# Designing a minibinder against an ASCH domain protein

The starting design is a 63-residue minibinder, two helices joined by a loop, that lies against helices and a loop of an ASCH domain-containing protein from the Terrabacteria group. All structures and binding effects here are computed, not measured.

Target sequence: MAAIDVLRLHAAELAAALSADAEVLEEGDRLFVLLSKVSLPQGRFAVAASDVLFIGDKQYPLSSMDMFWVEREVVQPDGSVPQNADSIEQYLGRAWRRFSWHRNGVWRVDGNPLLDHFAFFEARLADVR

Starting design: NEIKRLEKKIKEYKKLLKDYENGTDAKGEYSEAERAARANILRKAIKQLKKELKEAKAKEAAQ

Structure prediction before any mutation:
Amino acid sequence: MAAIDVLRLHAAELAAALSADAEVLEEGDRLFVLLSKVSLPQGRFAVAASDVLFIGDKQYPLSSMDMFWVEREVVQPDGSVPQNADSIEQYLGRAWRRFSWHRNGVWRVDGNPLLDHFAFFEARLADVR
Amino acid sequence: NEIKRLEKKIKEYKKLLKDYENGTDAKGEYSEAERAARANILRKAIKQLKKELKEAKAKEAAQ
């Protein structure tokens, strides 16, 4: 089964668990998971929700994902840029704020590693400085 | 078959969830906050899979 087909199954499972929308897109050698209107920790950012982008490649699920991308407007309430989030990158015809936080621990290929990556995203956002 | 696939996945996720809840996951590589987030998403995933399993069993019974 091709990497994009596996990622689509994993993304559908995540979307269903969150009662949210997820799309899987391909651009060049990159695979993308686009989550729409993900709720952010209340009072921690200037906006209450954001689209979220996870990026992998065509070796998924054997290759890992790292970091996460959100809308440019995801800044601190006073407008300051969070630690490790000053990079803006262009993907899928849109600008994205990269949160350059790296996973601790092993990339687990059993089950659905996209669920684990979403948990990493949530935990890191709750601890942003 | 779909029913067996769902049953296997639910069992696998329950095992992972128990490891996160007991702090026995991945040889202690995760913080309490990350472990809690992983447990939470697994609970949601298991709930959804159980719903799908119920629907699959109902569909098979109607054939």
């Amino acid at each position: 089964m091709a990497a994009i087909d596996v990622l689509r199954l994993h993304a559908a499972e995540l979307a269903a668990a969150l009662s949210a929308d997820a799309e899987v897109l391909e651009e060049g050698d990159r695979l993308f998971v686009l989550l729409s209107k993900v709720s952010l920790p209340q009072g921690r950012f200037a906006v209450a929700a954001s689209d979220v982008l996870f990026i992998g490649d065509k070796q998924y699920p054997l290759s890992s994902m790292d970091m996460f991308w959100v809308e440019r407007e995801v800044v601190q309430p006073d407008g300051s840029v969070p630690q490790n989030a000053d990079s803006i990158e262009q993907y899928l015809g849109r600008a994205w704020r990269r949160f350059s936080w790296h996973r601790n621990g092993v990339w687990r290929v059993d089950g659905n590693p996209l669920l684990d990556h979403f948990a990493f995203f949530e935990a890191r956002l709750a601890d942003v400085r | 078959n779909e029913i067996k696939r769902l049953e296997k996945k639910i069992k696998e996720y329950k095992k992972l969830l128990k490891d996160y809840e007991n702090g026995t996951d991945a040889k202690g590589e995760y913080s309490e906050a990350e472990r809690a987030a992983r447990a939470n998403i697994l609970r949601k995933a298991i709930k959804q899979l159980k719903k799908e399993l119920k629907e699959a069993k109902a569909k098979e019974a109607a054939q």

The binder's first helix meets target Glu13 through Lys9 and Tyr13, while its loop reaches target Gly105 and Val106. On its second helix, Arg38 pairs with target Asp116, and Ile41 rests against target Leu14, Leu18 and Leu115. Every swap is made in the binder.

## Tyrosine in place of Lys27

Problem: Loop residue Lys27 makes no lasting target contact. What does tyrosine do here?

Solution: Predicted affinity increases, and the variant becomes the current lead. Tyr27 has no steady partner either, so contacts do not explain the gain.

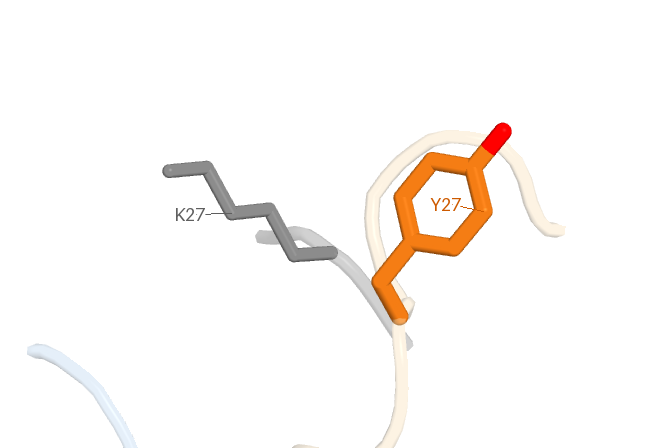
Tyrosine (orange) in place of Lys27 (gray), with no target residue, otherwise blue, near enough to draw. In every panel, a dashed line is a polar contact in that particular model; the text follows the consensus of the predictions, so the two can differ.

## Phenylalanine in place of Tyr13

Problem: Tyr13 hydrogen-bonds to target Glu13 and touches target Leu115. What follows when phenylalanine removes its hydroxyl?

Solution: Predicted affinity holds steady, and the lead stays. Phe13 settles against target Gly111, Asn112 and Leu115, perhaps offsetting the lost bond.

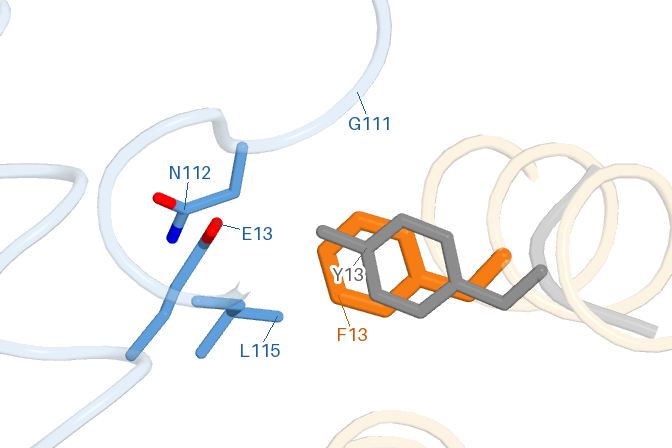
Phenylalanine in place of Tyr13, with target Glu13, Gly111, Asn112 and Leu115.

## Tryptophan in place of Leu49

Problem: Leu49, on the second helix, grazes target Glu13. How does bulky tryptophan fare?

Solution: There is little change in predicted affinity, so leucine stays. The binder adopts a different pose, with Trp49 hydrogen-bonded to target Asp116, for no evident advantage.

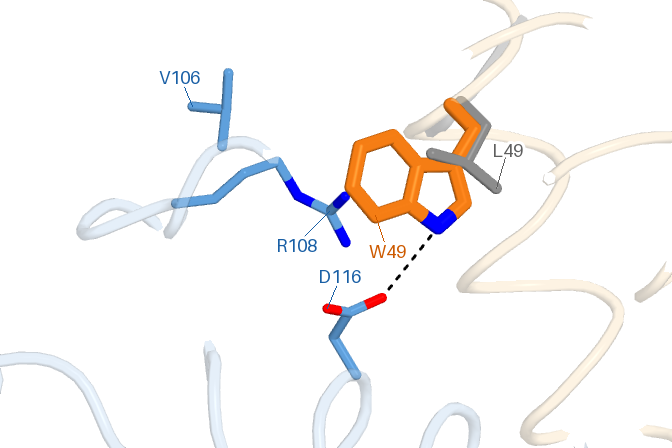
Tryptophan in place of Leu49 near target Val106, Arg108 and Asp116, with the old binder overlaid on the new pose.

## Aspartate in place of Tyr20

Problem: Tyr20, on the first helix, brushes target Arg108 and Asp116. What does aspartate change?

Solution: Predicted affinity is about level, and the swap is dropped. Asp20 forms a salt bridge with target Arg108, possibly cancelled by packing lost at binder Tyr13 and Arg38.

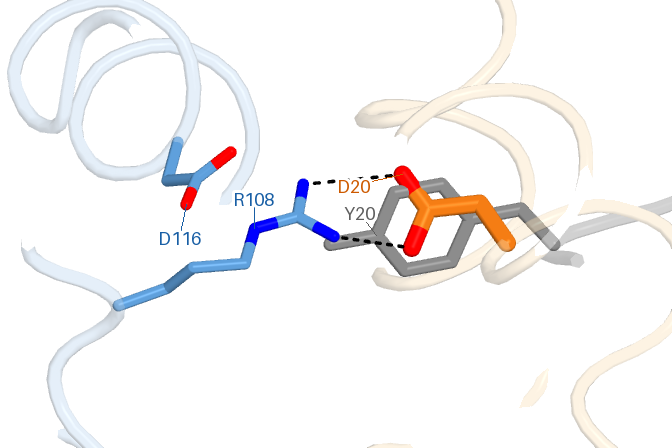
Aspartate in place of Tyr20, with target Arg108 and Asp116.

## Tyrosine in place of Lys9, valine in place of Lys44 and Glu52

Problem: Lys9 pairs with target Glu13, Lys44 rests on target Ala17, and Glu52 skims target Ala16. What if all three lose their charges?

Solution: Predicted affinity decreases sharply, and the lead stands. In a shifted pose, Tyr9 meets target Leu18, Phe118 and Glu122, Val52 meets target Ala123, and Val44 makes little contact. Disturbed helix packing may be responsible, but no single swap can be blamed.

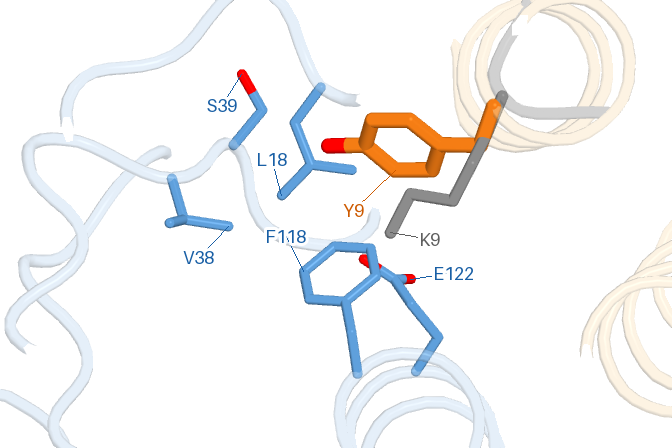
Tyrosine in place of Lys9 near target Leu18, Phe118 and Glu122, with the old binder overlaid on the new pose.

## Glutamate in place of Arg38

Problem: Arg38 pairs with target Asp116 and touches target Ala119, close to the target's positive Arg103. What does reversing its charge do?

Solution: The swap increases predicted affinity and joins Tyr27 in the current lead. Glu38 keeps the alanine contact and bridges to target Arg108, which binder Leu16 and Tyr20 now lie against. The nearby arginines probably outweigh repulsion from target Asp116.

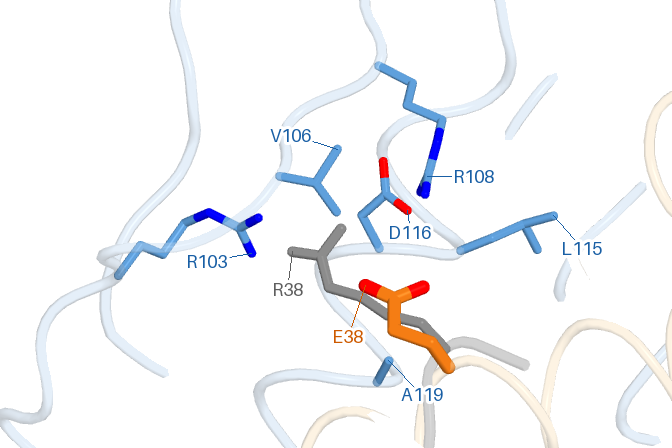
Glutamate in place of Arg38, with target Arg103, Arg108, Asp116 and Ala119.

## Glutamate in place of Lys44

Problem: Lys44 lies against target Ala17. How does a reversal to glutamate fare here?

Solution: A large decrease in predicted affinity leaves lysine in place. Glu44 still touches the alanine, but binder Glu38 loses its bridge to target Arg108, so the harm may be indirect.

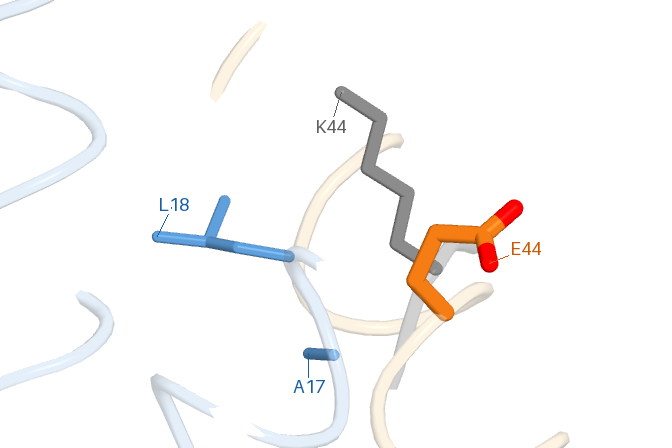
Glutamate in place of Lys44, with target Ala17 and Leu18.

## Phenylalanine in place of Tyr13, alongside Glu38

Problem: Tyr13 still hydrogen-bonds to target Glu13. What does phenylalanine do in the current lead?

Solution: This time predicted affinity decreases steeply, and tyrosine stays. Phe13 finds the same partners as before, but binder Tyr20, Tyr30 and Ala37 lose packing. The cost of removing the hydroxyl apparently depends on the rest of the interface.

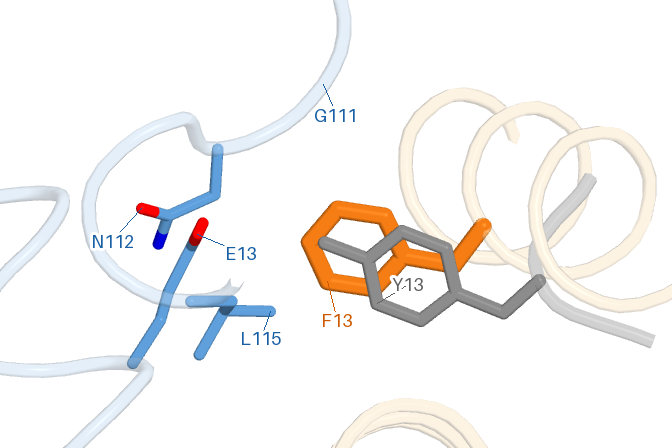
Phenylalanine in place of Tyr13, beside target Glu13, Gly111, Asn112 and Leu115.

## Lysine in place of Tyr20, glycine in place of Glu29, valine in place of Ala45

Problem: Tyr20 now hydrogen-bonds to target Arg108, loop residue Glu29 has no steady partner, and second-helix Ala45 just reaches target Ala17 and Leu115. What do these swaps do together?

Solution: Predicted affinity increases, and all three enter the current lead. Lys20 bridges to target Asp116, Gly29 skims the target loop, and Val45 fits against target Glu13, Ala17 and Leu115. Binder Asp25 now pairs with target Arg108, while Tyr27 gains target Arg103 and Trp107. Fuller packing and a more flexible loop may both help, though the contributions cannot be separated.

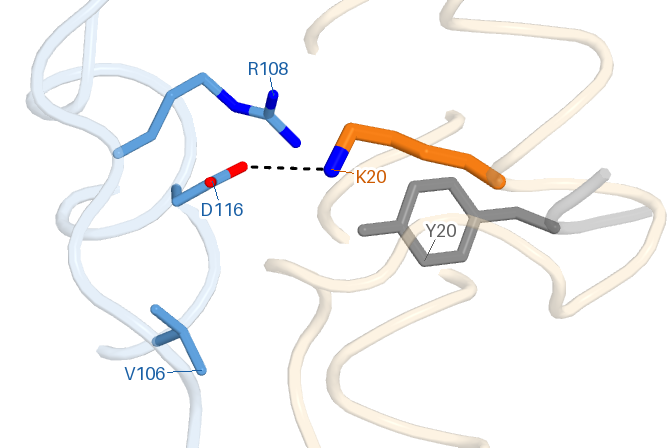
Lysine in place of Tyr20, with target Val106, Arg108 and Asp116.

## Proline in place of Gly28

Problem: Loop residue Gly28 lightly touches target Arg103, Asn104 and Gly105. What happens with proline?

Solution: Predicted affinity decreases greatly, so glycine stays. Pro28 has no lasting contact, and neighbouring Tyr27 loses target Arg103 and Trp107. Proline's restricted backbone probably distorts the loop.

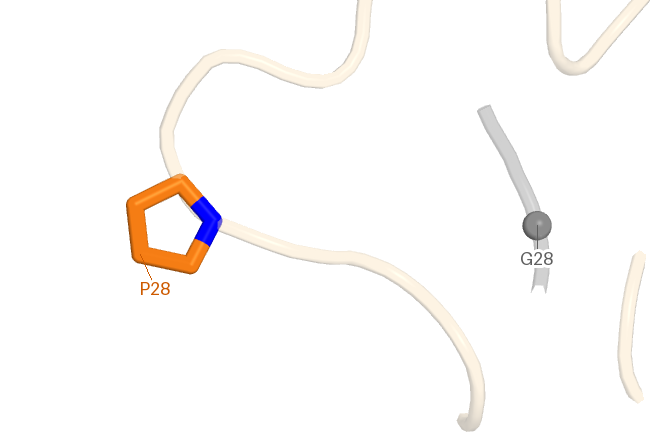
Proline in place of Gly28, with the old binder overlaid on the new pose and no target residue near enough to draw.

## Aspartate in place of Glu34

Problem: Glu34, on the second helix, grazes a target patch including Arg103, Phe120 and Ala123. Does a shorter acid matter?

Solution: Predicted affinity scarcely moves, and the lead is kept. Asp34 bridges to target Arg124, perhaps balanced by binder Ile41 leaving target Leu14 and Leu18.

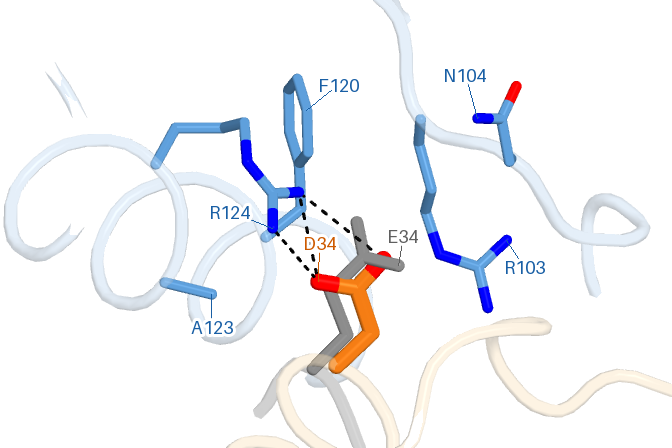
Aspartate in place of Glu34, with target Arg103, Phe120, Ala123 and Arg124.

## Arginine in place of Tyr27

Problem: Tyr27 lies against target Val106, Trp107 and Arg108, its backbone hydrogen-bonded to target Arg103. How does arginine compare?

Solution: It decreases predicted affinity and is dropped. Arg27 keeps the backbone bond and pairs with target Asp110, but losing target Trp107 and placing positive charge beside target Arg108 likely cost more.

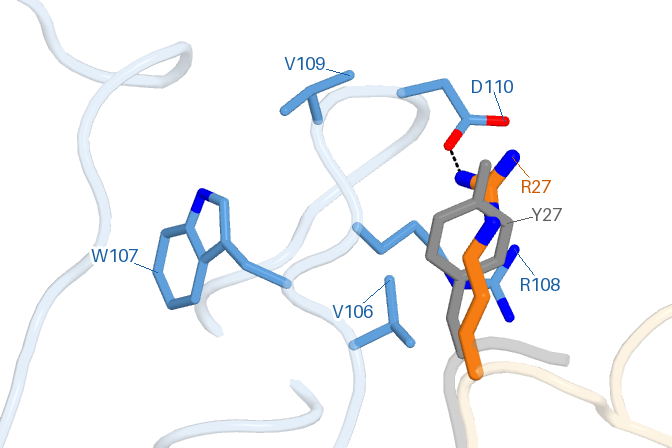
Arginine in place of Tyr27, with target Val106, Trp107, Arg108 and Asp110.

## Lysine in place of Glu38

Problem: In the current lead, Glu38 pairs with target Arg103 and touches target Asp116 and Ala119. What does lysine do?

Solution: Predicted affinity decreases sharply, and glutamate remains. Lys38 keeps the packing but faces target Arg103 with a like charge. That repulsion may explain why binder Tyr27 and Tyr30 lose their backbone hydrogen bonds.

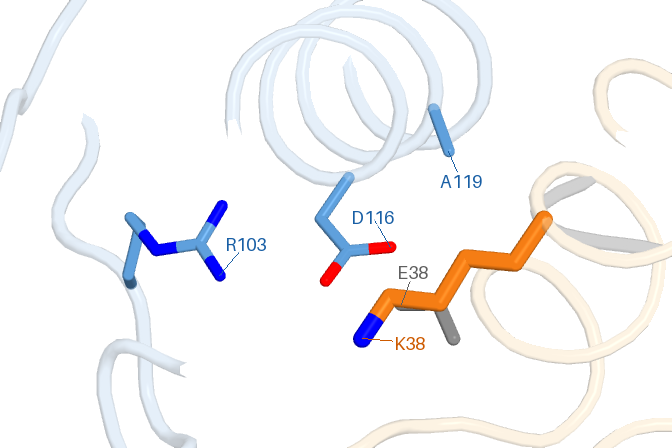
Lysine in place of Glu38, with target Arg103, Asp116 and Ala119.

## Glutamate in place of Tyr13, tryptophan in place of Tyr30 and Glu34

Problem: Tyr13 hydrogen-bonds to target Glu13, Tyr30 shares a backbone hydrogen bond with target Asn104, and Glu34 makes only light contact. How does this combination fare?

Solution: The decrease in predicted affinity is large, and the lead stands. No reliable pose emerges, so contacts cannot explain it. Charge repulsion and crowding are both possible.

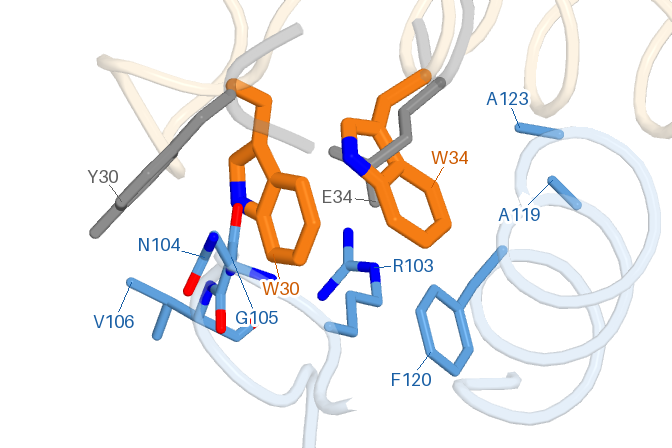
Tryptophan in place of Tyr30 and Glu34, overlaid on the earlier pose near target Arg103, Asn104 and Phe120.

## Glutamine in place of Glu34

Problem: Glu34 sits loosely by target Arg103 and Phe120. What if it becomes neutral glutamine?

Solution: Predicted affinity decreases, so the acid stays. Gln34 rests on target Phe120, but binder Tyr27 and Tyr30 lose their backbone bonds. Since aspartate is tolerated, negative charge seems to matter more than length.

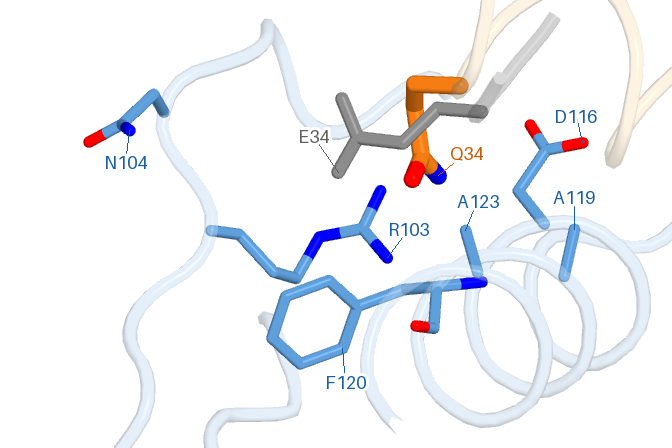
Glutamine in place of Glu34, with target Arg103, Asn104 and Phe120.

## Phenylalanine in place of Tyr27

Problem: Tyr27 contacts target Arg103, Val106, Trp107 and Arg108. What does removing its hydroxyl do?

Solution: Predicted affinity is essentially unchanged, and tyrosine is retained. Phe27 makes the same contacts, suggesting that the ring matters more than the hydroxyl.

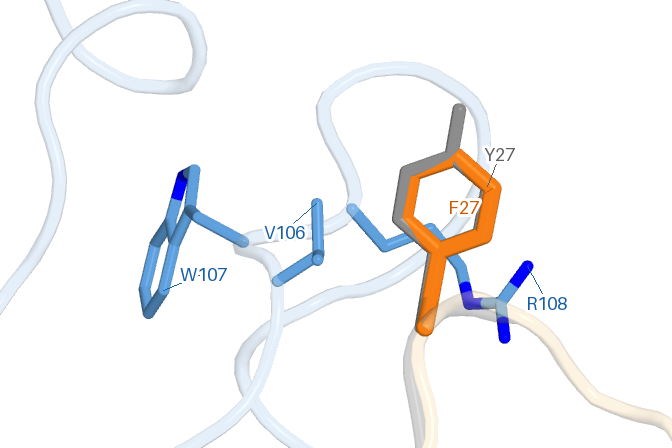
Phenylalanine in place of Tyr27, with target Val106, Trp107 and Arg108.

## Isoleucine in place of Val45

Problem: Val45 sits among target Glu13, Ala17 and Leu115. What does isoleucine's extra carbon do?

Solution: The swap greatly decreases predicted affinity and is discarded. The binder cannot be placed with confidence, so overfilling of a tight site is only a guess.

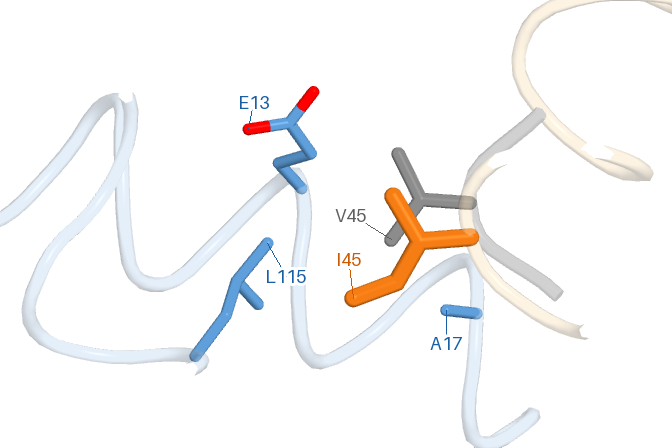
Isoleucine in place of Val45, with target Glu13, Ala17 and Leu115.

## Tyrosine in place of Lys20, glutamate in place of Gly28, methionine in place of Glu38

Problem: Lys20 pairs with target Asp116, Gly28 skims the target loop, and Glu38 pairs with target Arg103. What comes of changing all three?

Solution: Predicted affinity decreases steeply, and none is kept. Tyr20 hydrogen-bonds to target Arg108, Glu28 makes slight contact, and Met38 lies on target Leu115, Asp116 and Ala119. Salt bridges from binder positions 20, 25 and 38 disappear, a plausible shared cause.

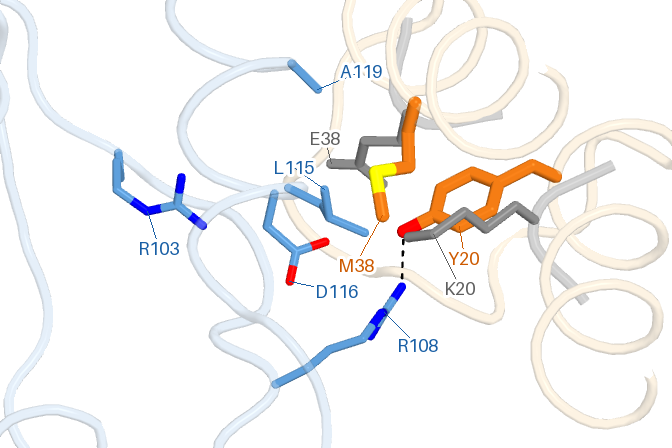
Methionine in place of Glu38 and tyrosine in place of Lys20, with target Arg103, Arg108 and Asp116.

## The final design

The best design carries Lys20, Tyr27, Gly29, Glu38 and Val45. Its predicted affinity is far above the starting design's, and its interface is modelled with confidence.

Final sequence: NEIKRLEKKIKEYKKLLKDKENGTDAYGGYSEAERAAEANILRKVIKQLKKELKEAKAKEAAQ

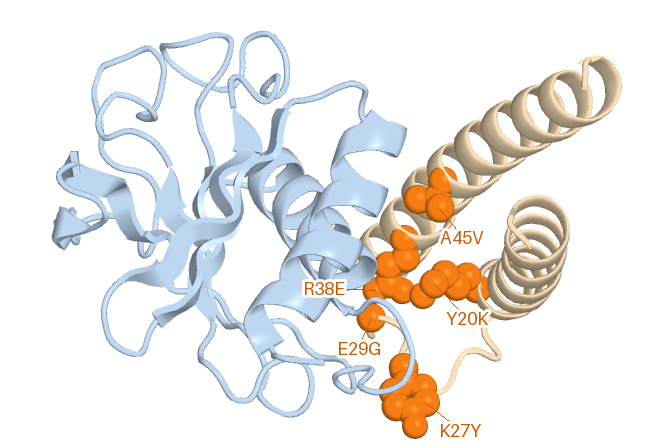
The final complex, with the target pale blue, the binder pale orange and the changed side chains as orange spheres.

## What this target wants

Along the target helices, the predictions favor close-fitting hydrophobic residues: binder Ile41 against target Leu14, Leu18, Leu115 and Phe118, with valine at position 45. They also favor keeping binder Lys44, and Tyr13 with its hydrogen bond to target Glu13, which Lys9 engages too.

Near target Arg103 and Arg108, they favor acids at binder positions 34 and 38 and an aromatic ring at 27 against target Trp107. Salt bridges from binder Lys20 and Asp25 and backbone bonds from Tyr27 and Tyr30 complete the modelled interface.

The predictions argue against positive charge at binder positions 27 and 38, proline at 28, glutamine at 34, glutamate at 44 and isoleucine at 45.